# Side-chain changes in a minibinder against an LprI-like protein

The target is a lysozyme inhibitor LprI-like N-terminal domain-containing protein from Gammaproteobacteria.

Target sequence: MESVFKAVCVAALLATGVAHADVGREEGLDEAVRQFAAKVEAEWQQCLKNPNTRTTKDSDLCLLSMVRASNERVEEKYQEKMVTAQHMAEHPDSFATYETVPSLLKDSQALWKQYVKADCDGIYAESAAGTARSGYALFCRYKHALHRLRALDEWL

Starting binder sequence: SEARRRRAAEFGLPPGQENGPPLTPQDREDKKLLAKLLKEWKAANPEKKDEQSLIDFLFRVSKQYPDADFDLADAFPLFN

This is the structural model for those sequences.
Amino acid sequence: MESVFKAVCVAALLATGVAHADVGREEGLDEAVRQFAAKVEAEWQQCLKNPNTRTTKDSDLCLLSMVRASNERVEEKYQEKMVTAQHMAEHPDSFATYETVPSLLKDSQALWKQYVKADCDGIYAESAAGTARSGYALFCRYKHALHRLRALDEWL
Amino acid sequence: SEARRRRAAEFGLPPGQENGPPLTPQDREDKKLLAKLLKEWKAANPEKKDEQSLIDFLFRVSKQYPDADFDLADAFPLFN
């Protein structure tokens, strides 16, 4: 995330008591994503420093572990949000029903997966002449997973 | 271009070499092997369409072929 973009969003949200509460929750959720990212990126760097990490396949396995971990975190958060969505659908309030929320969340997740594949396959294709393409495409998937964690936090 | 340079710098690649070293004949042979293994796996597992299943497959074939230098990301464009 661009530091200027983050600073602008944080400054705007600190202006009111309601915005203060929203910023506190938002910063807590954002902190959790940053802590997860710091952990898996540290693991990636340690994997790259391993003397047995010598080939494209070896470095791809390092990145693949990070992609796997971040995708598992996304799926975990998605399932947590789906439980909430299903509960809302089963418990309408006096003024509203929420029966479509589970299907919309499901559609959102499916479309996100399709978008990530298209975007990262595009990154792979534009770098086709060299061996760096694999790292770029895998890291692309990782970055999308981090963005999706934040997007899912916007739900429910 | 700046985004491509930044990306390359994260991977330790100098300016003007953002794609890294070129592919070798051995890289092409390893690519053919991976494509073959993927095709066979997809035929045996037609219900597995998610990328996590693909990732599990890539870990397995990497262990099965320790001497092959697979470009593991190559499997993703080949996977539905």

Every structure and outcome here is a computed prediction, and nothing has been measured.

## 1. F59Y

F59Y, in the binder's third helix, ranks lower than the starting design, which remains the baseline. F59 lies against target L61, L64, S65 and R68. Tyrosine adds hydrogen bonding to S65 but loses L64, and binder Q52 parts from target N71. The new polar contact apparently fails to repay the lost fit.

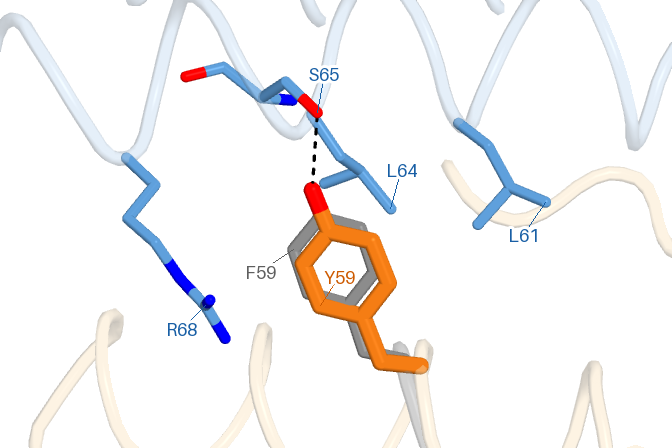
F59Y, with the old side chain in gray, the new one in orange, and target L61, L64, S65 and R68 in blue. These views use one predicted model apiece and draw its polar contacts as dashes; the discussion ignores those that don't recur across predictions.

## 2. Y65D and F76Q

Pairing Y65D in a binder loop with F76Q in the fourth helix gives a large predicted loss. Position 65 keeps its backbone hydrogen bond to target K57. Glutamine, however, gives up the phenylalanine's packing against target L64, L138 and R141, along with its backbone bond to K117. Lost nonpolar contact may contribute, but the effect of Y65D cannot be separated from it.

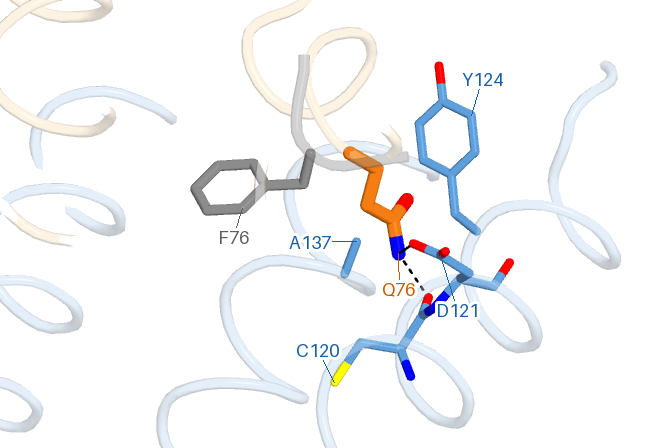
F76Q near target C120, D121, Y124 and A137, with the old binder laid onto the new pose.

## 3. F59M and F76D

The variant with F59M and F76D ranks about level with the baseline and is not kept. Methionine preserves contact with target L64, S65 and R68, though not L61. Aspartate at 76 finds no stable partner, while binder D71 and A73 gain hydrogen bonds to target S134. F76 is thus dispensable in this setting, which cautions against blaming its removal alone for the previous result.

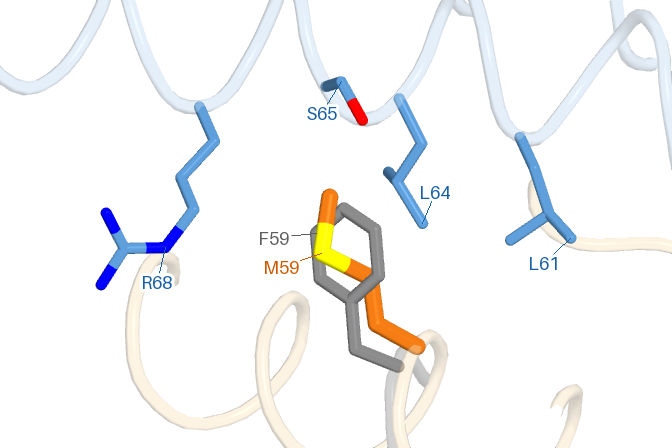
F59M beside target L61, L64, S65 and R68.

## 4. Q52E and D69S

Predicted affinity is essentially unchanged by Q52E in the third helix and D69S in the following loop, so the baseline stands. Position 52 loses its hydrogen bonds to target R68 and N71, and position 69 loses those to T55 and K57. New bonds to target S134 and a salt bridge from binder E10 to target K143 may compensate.

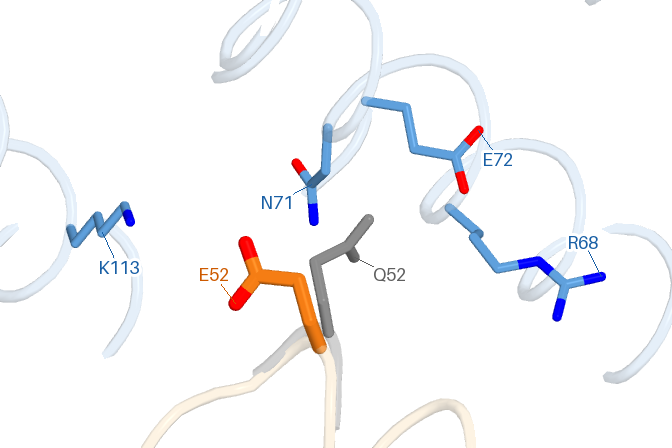
Q52E with target R68, N71, E72 and K113.

## 5. E10Q and D69E

E10Q in the first helix, together with D69E, is expected to enhance affinity, and this variant becomes the baseline. Position 10 only grazes target F139 before and after, and the longer E69 retains the aspartate's contacts with target T55 and K57.

The differences lie nearby: binder D71 and A73 bond to target S134, and D71 is no longer close to the negative target D60. Relief of repulsion is plausible, but similar shifts bring no gain in variant 3, so the contacts do not fully explain the result.

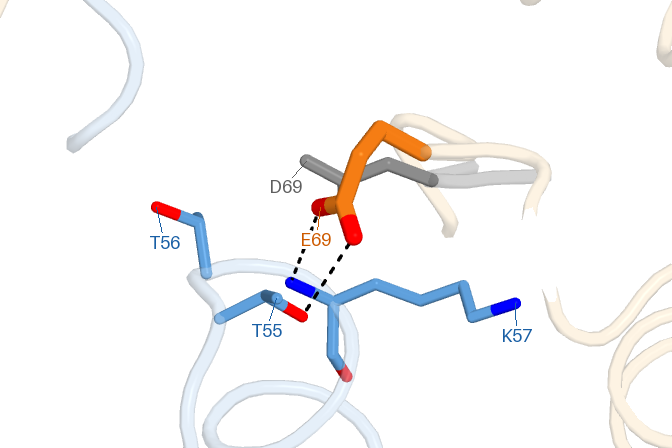
D69E beside target T55, T56 and K57.

## 6. N19D and L23E

The loop changes N19D and L23E bring a predicted gain, and both are carried forward. D19 keeps the backbone-to-backbone hydrogen bonds with target T131 and A132 and adds contact with A129. Position 23 exchanges leucine's contact with target T131 for a salt bridge to R133. Either the closer fit to the target loop or the complementary charge could be responsible.

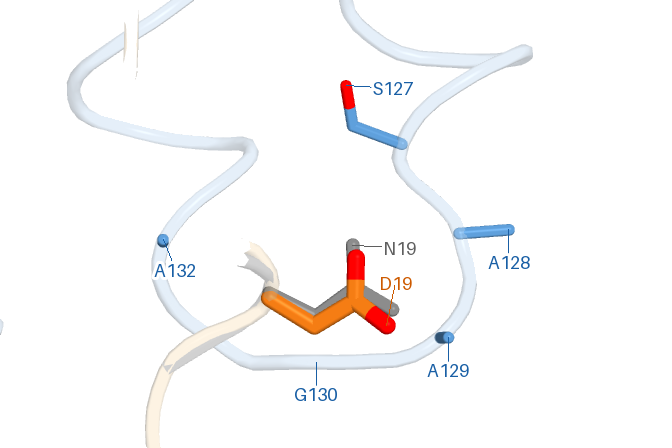
N19D alongside target S127, A128, A129, G130 and A132.

## 7. P77T

P77T, in the fourth helix, ranks higher and joins the baseline. Threonine rests against target D121 and Y124, as proline does. Elsewhere, binder I55 gains contact with target V67, while binder D71 loses its bond to target S134. The gain belongs to this single change, although the local contacts do not explain it. Removing proline's backbone constraint may let the helix settle more favorably.

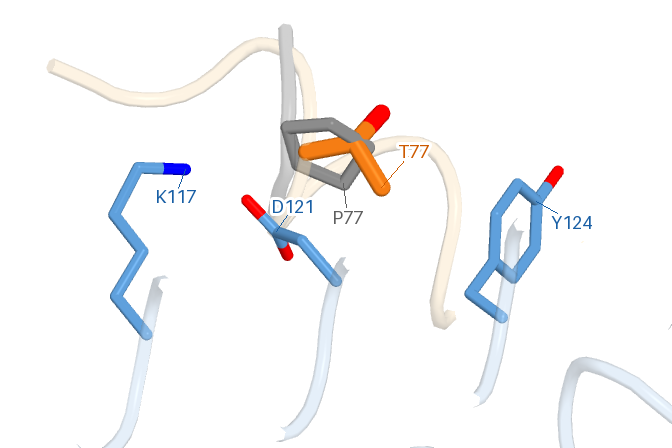
P77T with target K117, D121 and Y124.

## 8. A8Y and A68R

A predicted loss follows from A8Y in the first helix and A68R in a loop, and neither is kept. Tyrosine makes fuller contact with target Y136, whereas arginine merely retains alanine's backbone bond to target K57. Binder P66 loses its own bond to K57, and binder I55 leaves target V67. A positive charge near that lysine may be unfavorable, though the changes are not tested separately.

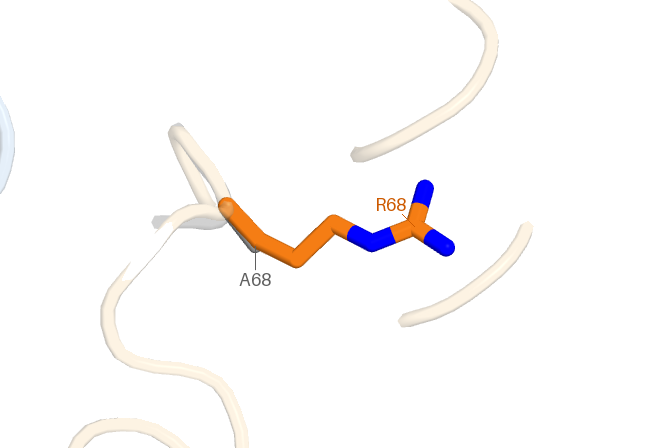
A68R, with the old binder laid onto the new pose and no target residue near enough to draw.

## 9. E69L and D74Y

Combining E69L with D74Y in the fourth helix is expected to reduce affinity, so the baseline stays. Leucine cannot reproduce glutamate's side-chain hydrogen bonds to target T55 and the K57 backbone, and only brushes K57. Position 74 touches target Y124 with either side chain. The contacts therefore point tentatively to position 69.

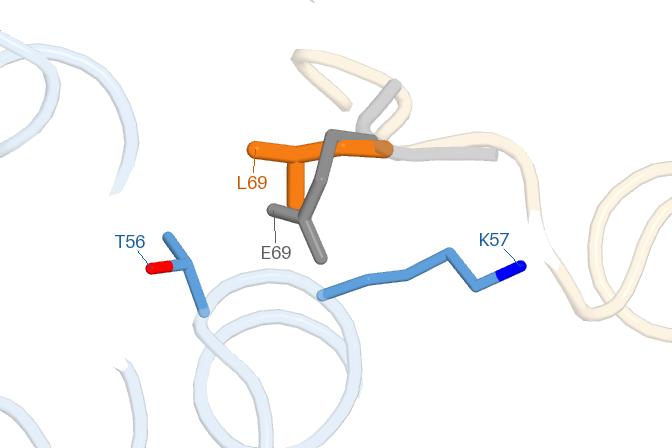
E69L near target T56 and K57, with the old binder laid onto the new pose.

## 10. E69P and F70L

With the adjacent loop changes E69P and F70L, the design ranks far lower. L70 still meets target K57, but proline loses the hydrogen bonds to T55 and K57. Binder D71 also loses its salt bridge to target R133 and approaches the like-charged D60. Since variant 4 tolerates losing the bonds at 69, a wider distortion of the loop may account for the size of this loss.

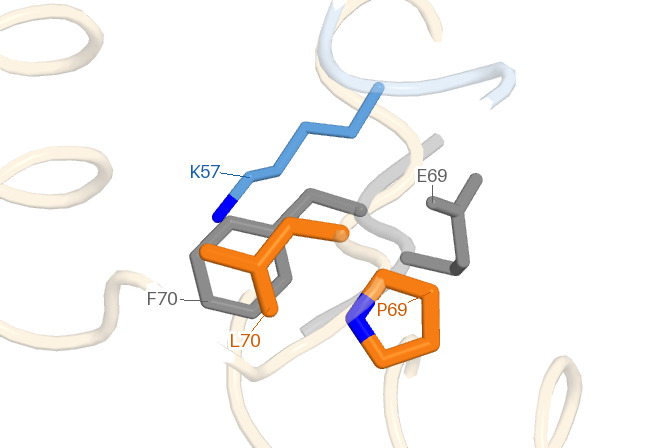
E69P and F70L near target K57, with the old binder laid onto the new pose.

## 11. L58V and D74Y

L58V in the third helix, paired with D74Y, leaves the ranking about the same and is not adopted. The smaller valine still reaches target L64, and tyrosine keeps aspartate's contact with target Y124. Binder E51 and Q52 gain contact with target N71, while I55 loses target V67. Both changes seem tolerated, although opposing effects could cancel.

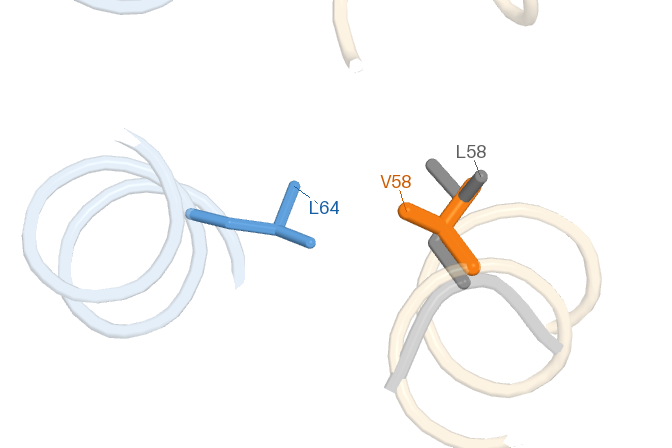
L58V beside target L64.

## 12. S62F

On its own, S62F in the third helix produces a predicted loss. Serine touches target L61, and phenylalanine reaches K57 as well. However, binder Y65 and A68 lose their backbone bonds to that lysine, and binder F70 loses its packing against it. The bulky ring probably disturbs the way the binder loop holds target K57.

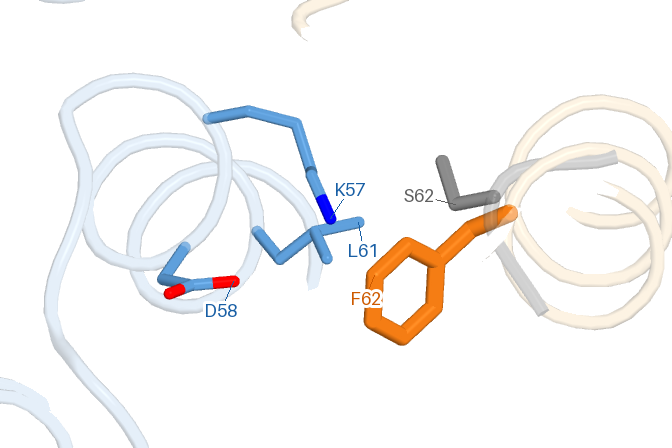
S62F with target K57, D58 and L61.

## 13. Q52M and L72D

Q52M with L72D in the fourth helix is expected to reduce affinity greatly. Methionine replaces glutamine's hydrogen bonds with packing along target R68, N71 and E72. Aspartate loses leucine's close fit against target K57, D60 and L61, and puts a negative charge at a partly nonpolar site beside D60. L72D is the likelier cause, as variant 4 sheds the Q52 bonds without a net penalty.

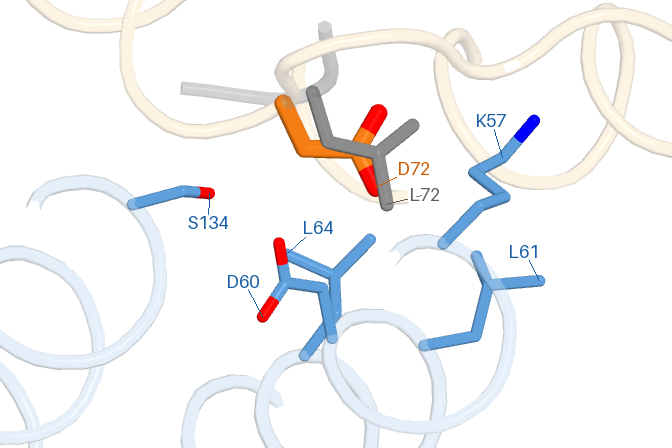
L72D among target K57, D60, L61, L64 and S134.

## 14. D71K and F76D

The variant carrying the loop change D71K and the helix change F76D ranks lower. Lysine loses aspartate's hydrogen bond to target Y124 and turns the salt bridge with R133 into a meeting of like charges. D76 trades nonpolar packing for salt bridges to target K117 and R141. Because F76D is tolerated in variant 3, the charge reversal at 71 is the stronger suspect.

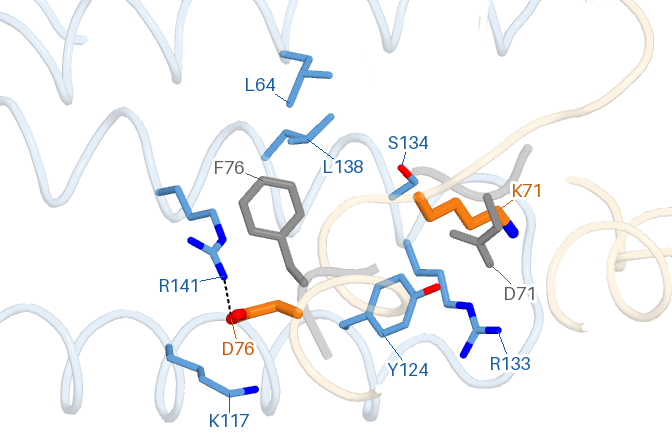
F76D and D71K with target L64, K117, Y124, R133, S134, L138 and R141.

## 15. F76R and T77D

A large predicted loss accompanies F76R and T77D, leaving variant 7 as the baseline. Arginine pairs with target D121 and touches Y124, abandoning L64, L138 and R141. D77 has no lasting contact, whereas threonine meets target D121 and Y124. Repulsion from D121 may combine with lost packing, but neither change is isolated.

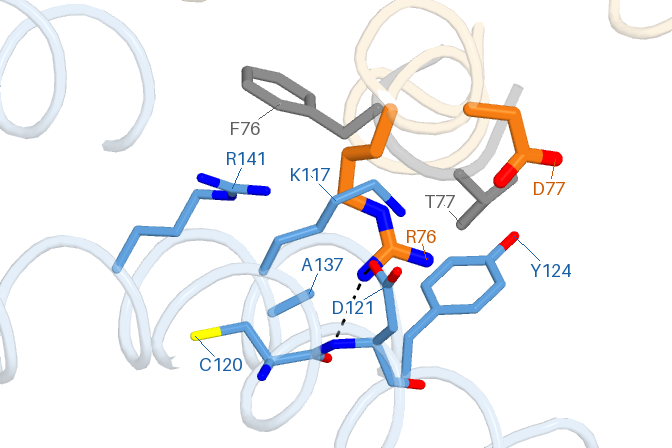
F76R and T77D near target K117, D121, Y124 and R141, with the old binder laid onto the new pose.

## 16. F11L and D74Y

F11L in the first helix, together with D74Y, ranks higher and becomes the baseline. Leucine keeps phenylalanine's contacts with target L63, G135, Y136 and F139 and adds W44. Binder A8 and L13 now lean on target Y136, and binder Q10 bonds to target K143. The gain comes even though binder E23 and D71 lose their salt bridges to target R133.

Position 74 still meets target Y124. As D74Y also appears in a lower-ranked and a level variant, a closer seating of the first helix around leucine is the more plausible explanation.

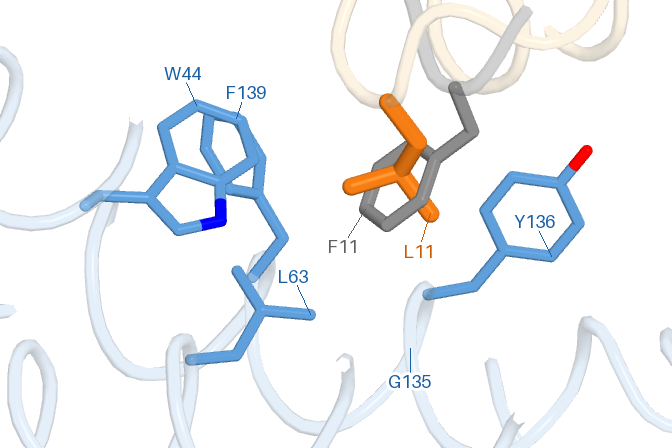
F11L among target W44, L63, G135, Y136 and F139.

## The resulting design

Variant 16 is the best overall and ranks far higher than the start. It carries E10Q, F11L, N19D, L23E, D69E, D74Y and P77T, and its interface is predicted with confidence.

Final binder sequence: SEARRRRAAQLGLPPGQEDGPPETPQDREDKKLLAKLLKEWKAANPEKKDEQSLIDFLFRVSKQYPDAEFDLAYAFTLFN

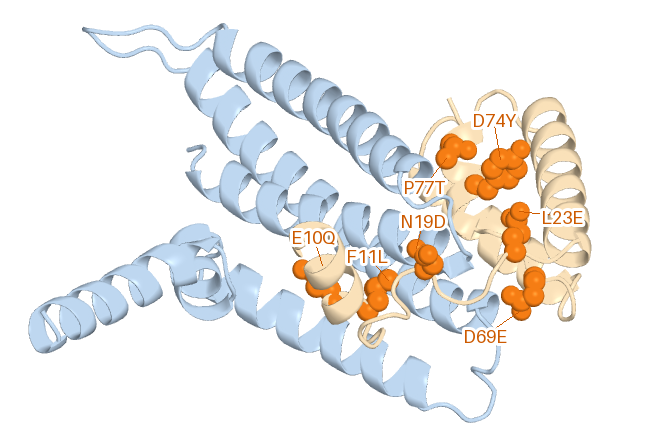
The whole final complex, with the target in pale blue, the binder in pale orange, and side chains that differ from the start as orange spheres.

## What this target wants from a binder

The predictions favor nonpolar side chains of suitable size against the target's helices. Leucine at binder position 11 fits among target W44, L63, Y136 and F139. Binder I55, L58, F59 and L72 cover the surface around target L61 and L64, with valine at 58 and methionine at 59 tolerated in paired changes. Binder F76 extends this packing to target L138. No variant replacing it ranks higher, although one stays level.

Around this packing, the predictions favor polar contacts. Binder D19 and P21 pair with the target backbone at T131 and A132. Glutamate at binder position 69 bonds to target T55 and K57, and aspartate at 71 bonds to target Y124 and S134. A small residue at 62 appears to leave room for the loop around target K57, and threonine is preferred to proline at 77.

The clearest changes to avoid are tyrosine at 59 and phenylalanine at 62, each tested alone. Paired changes also argue against leucine or proline at 69, a positive charge at 71, and aspartate at 72 or 77. An added hydrogen bond or salt bridge does not ensure a predicted gain, so each is best weighed against the contacts it displaces.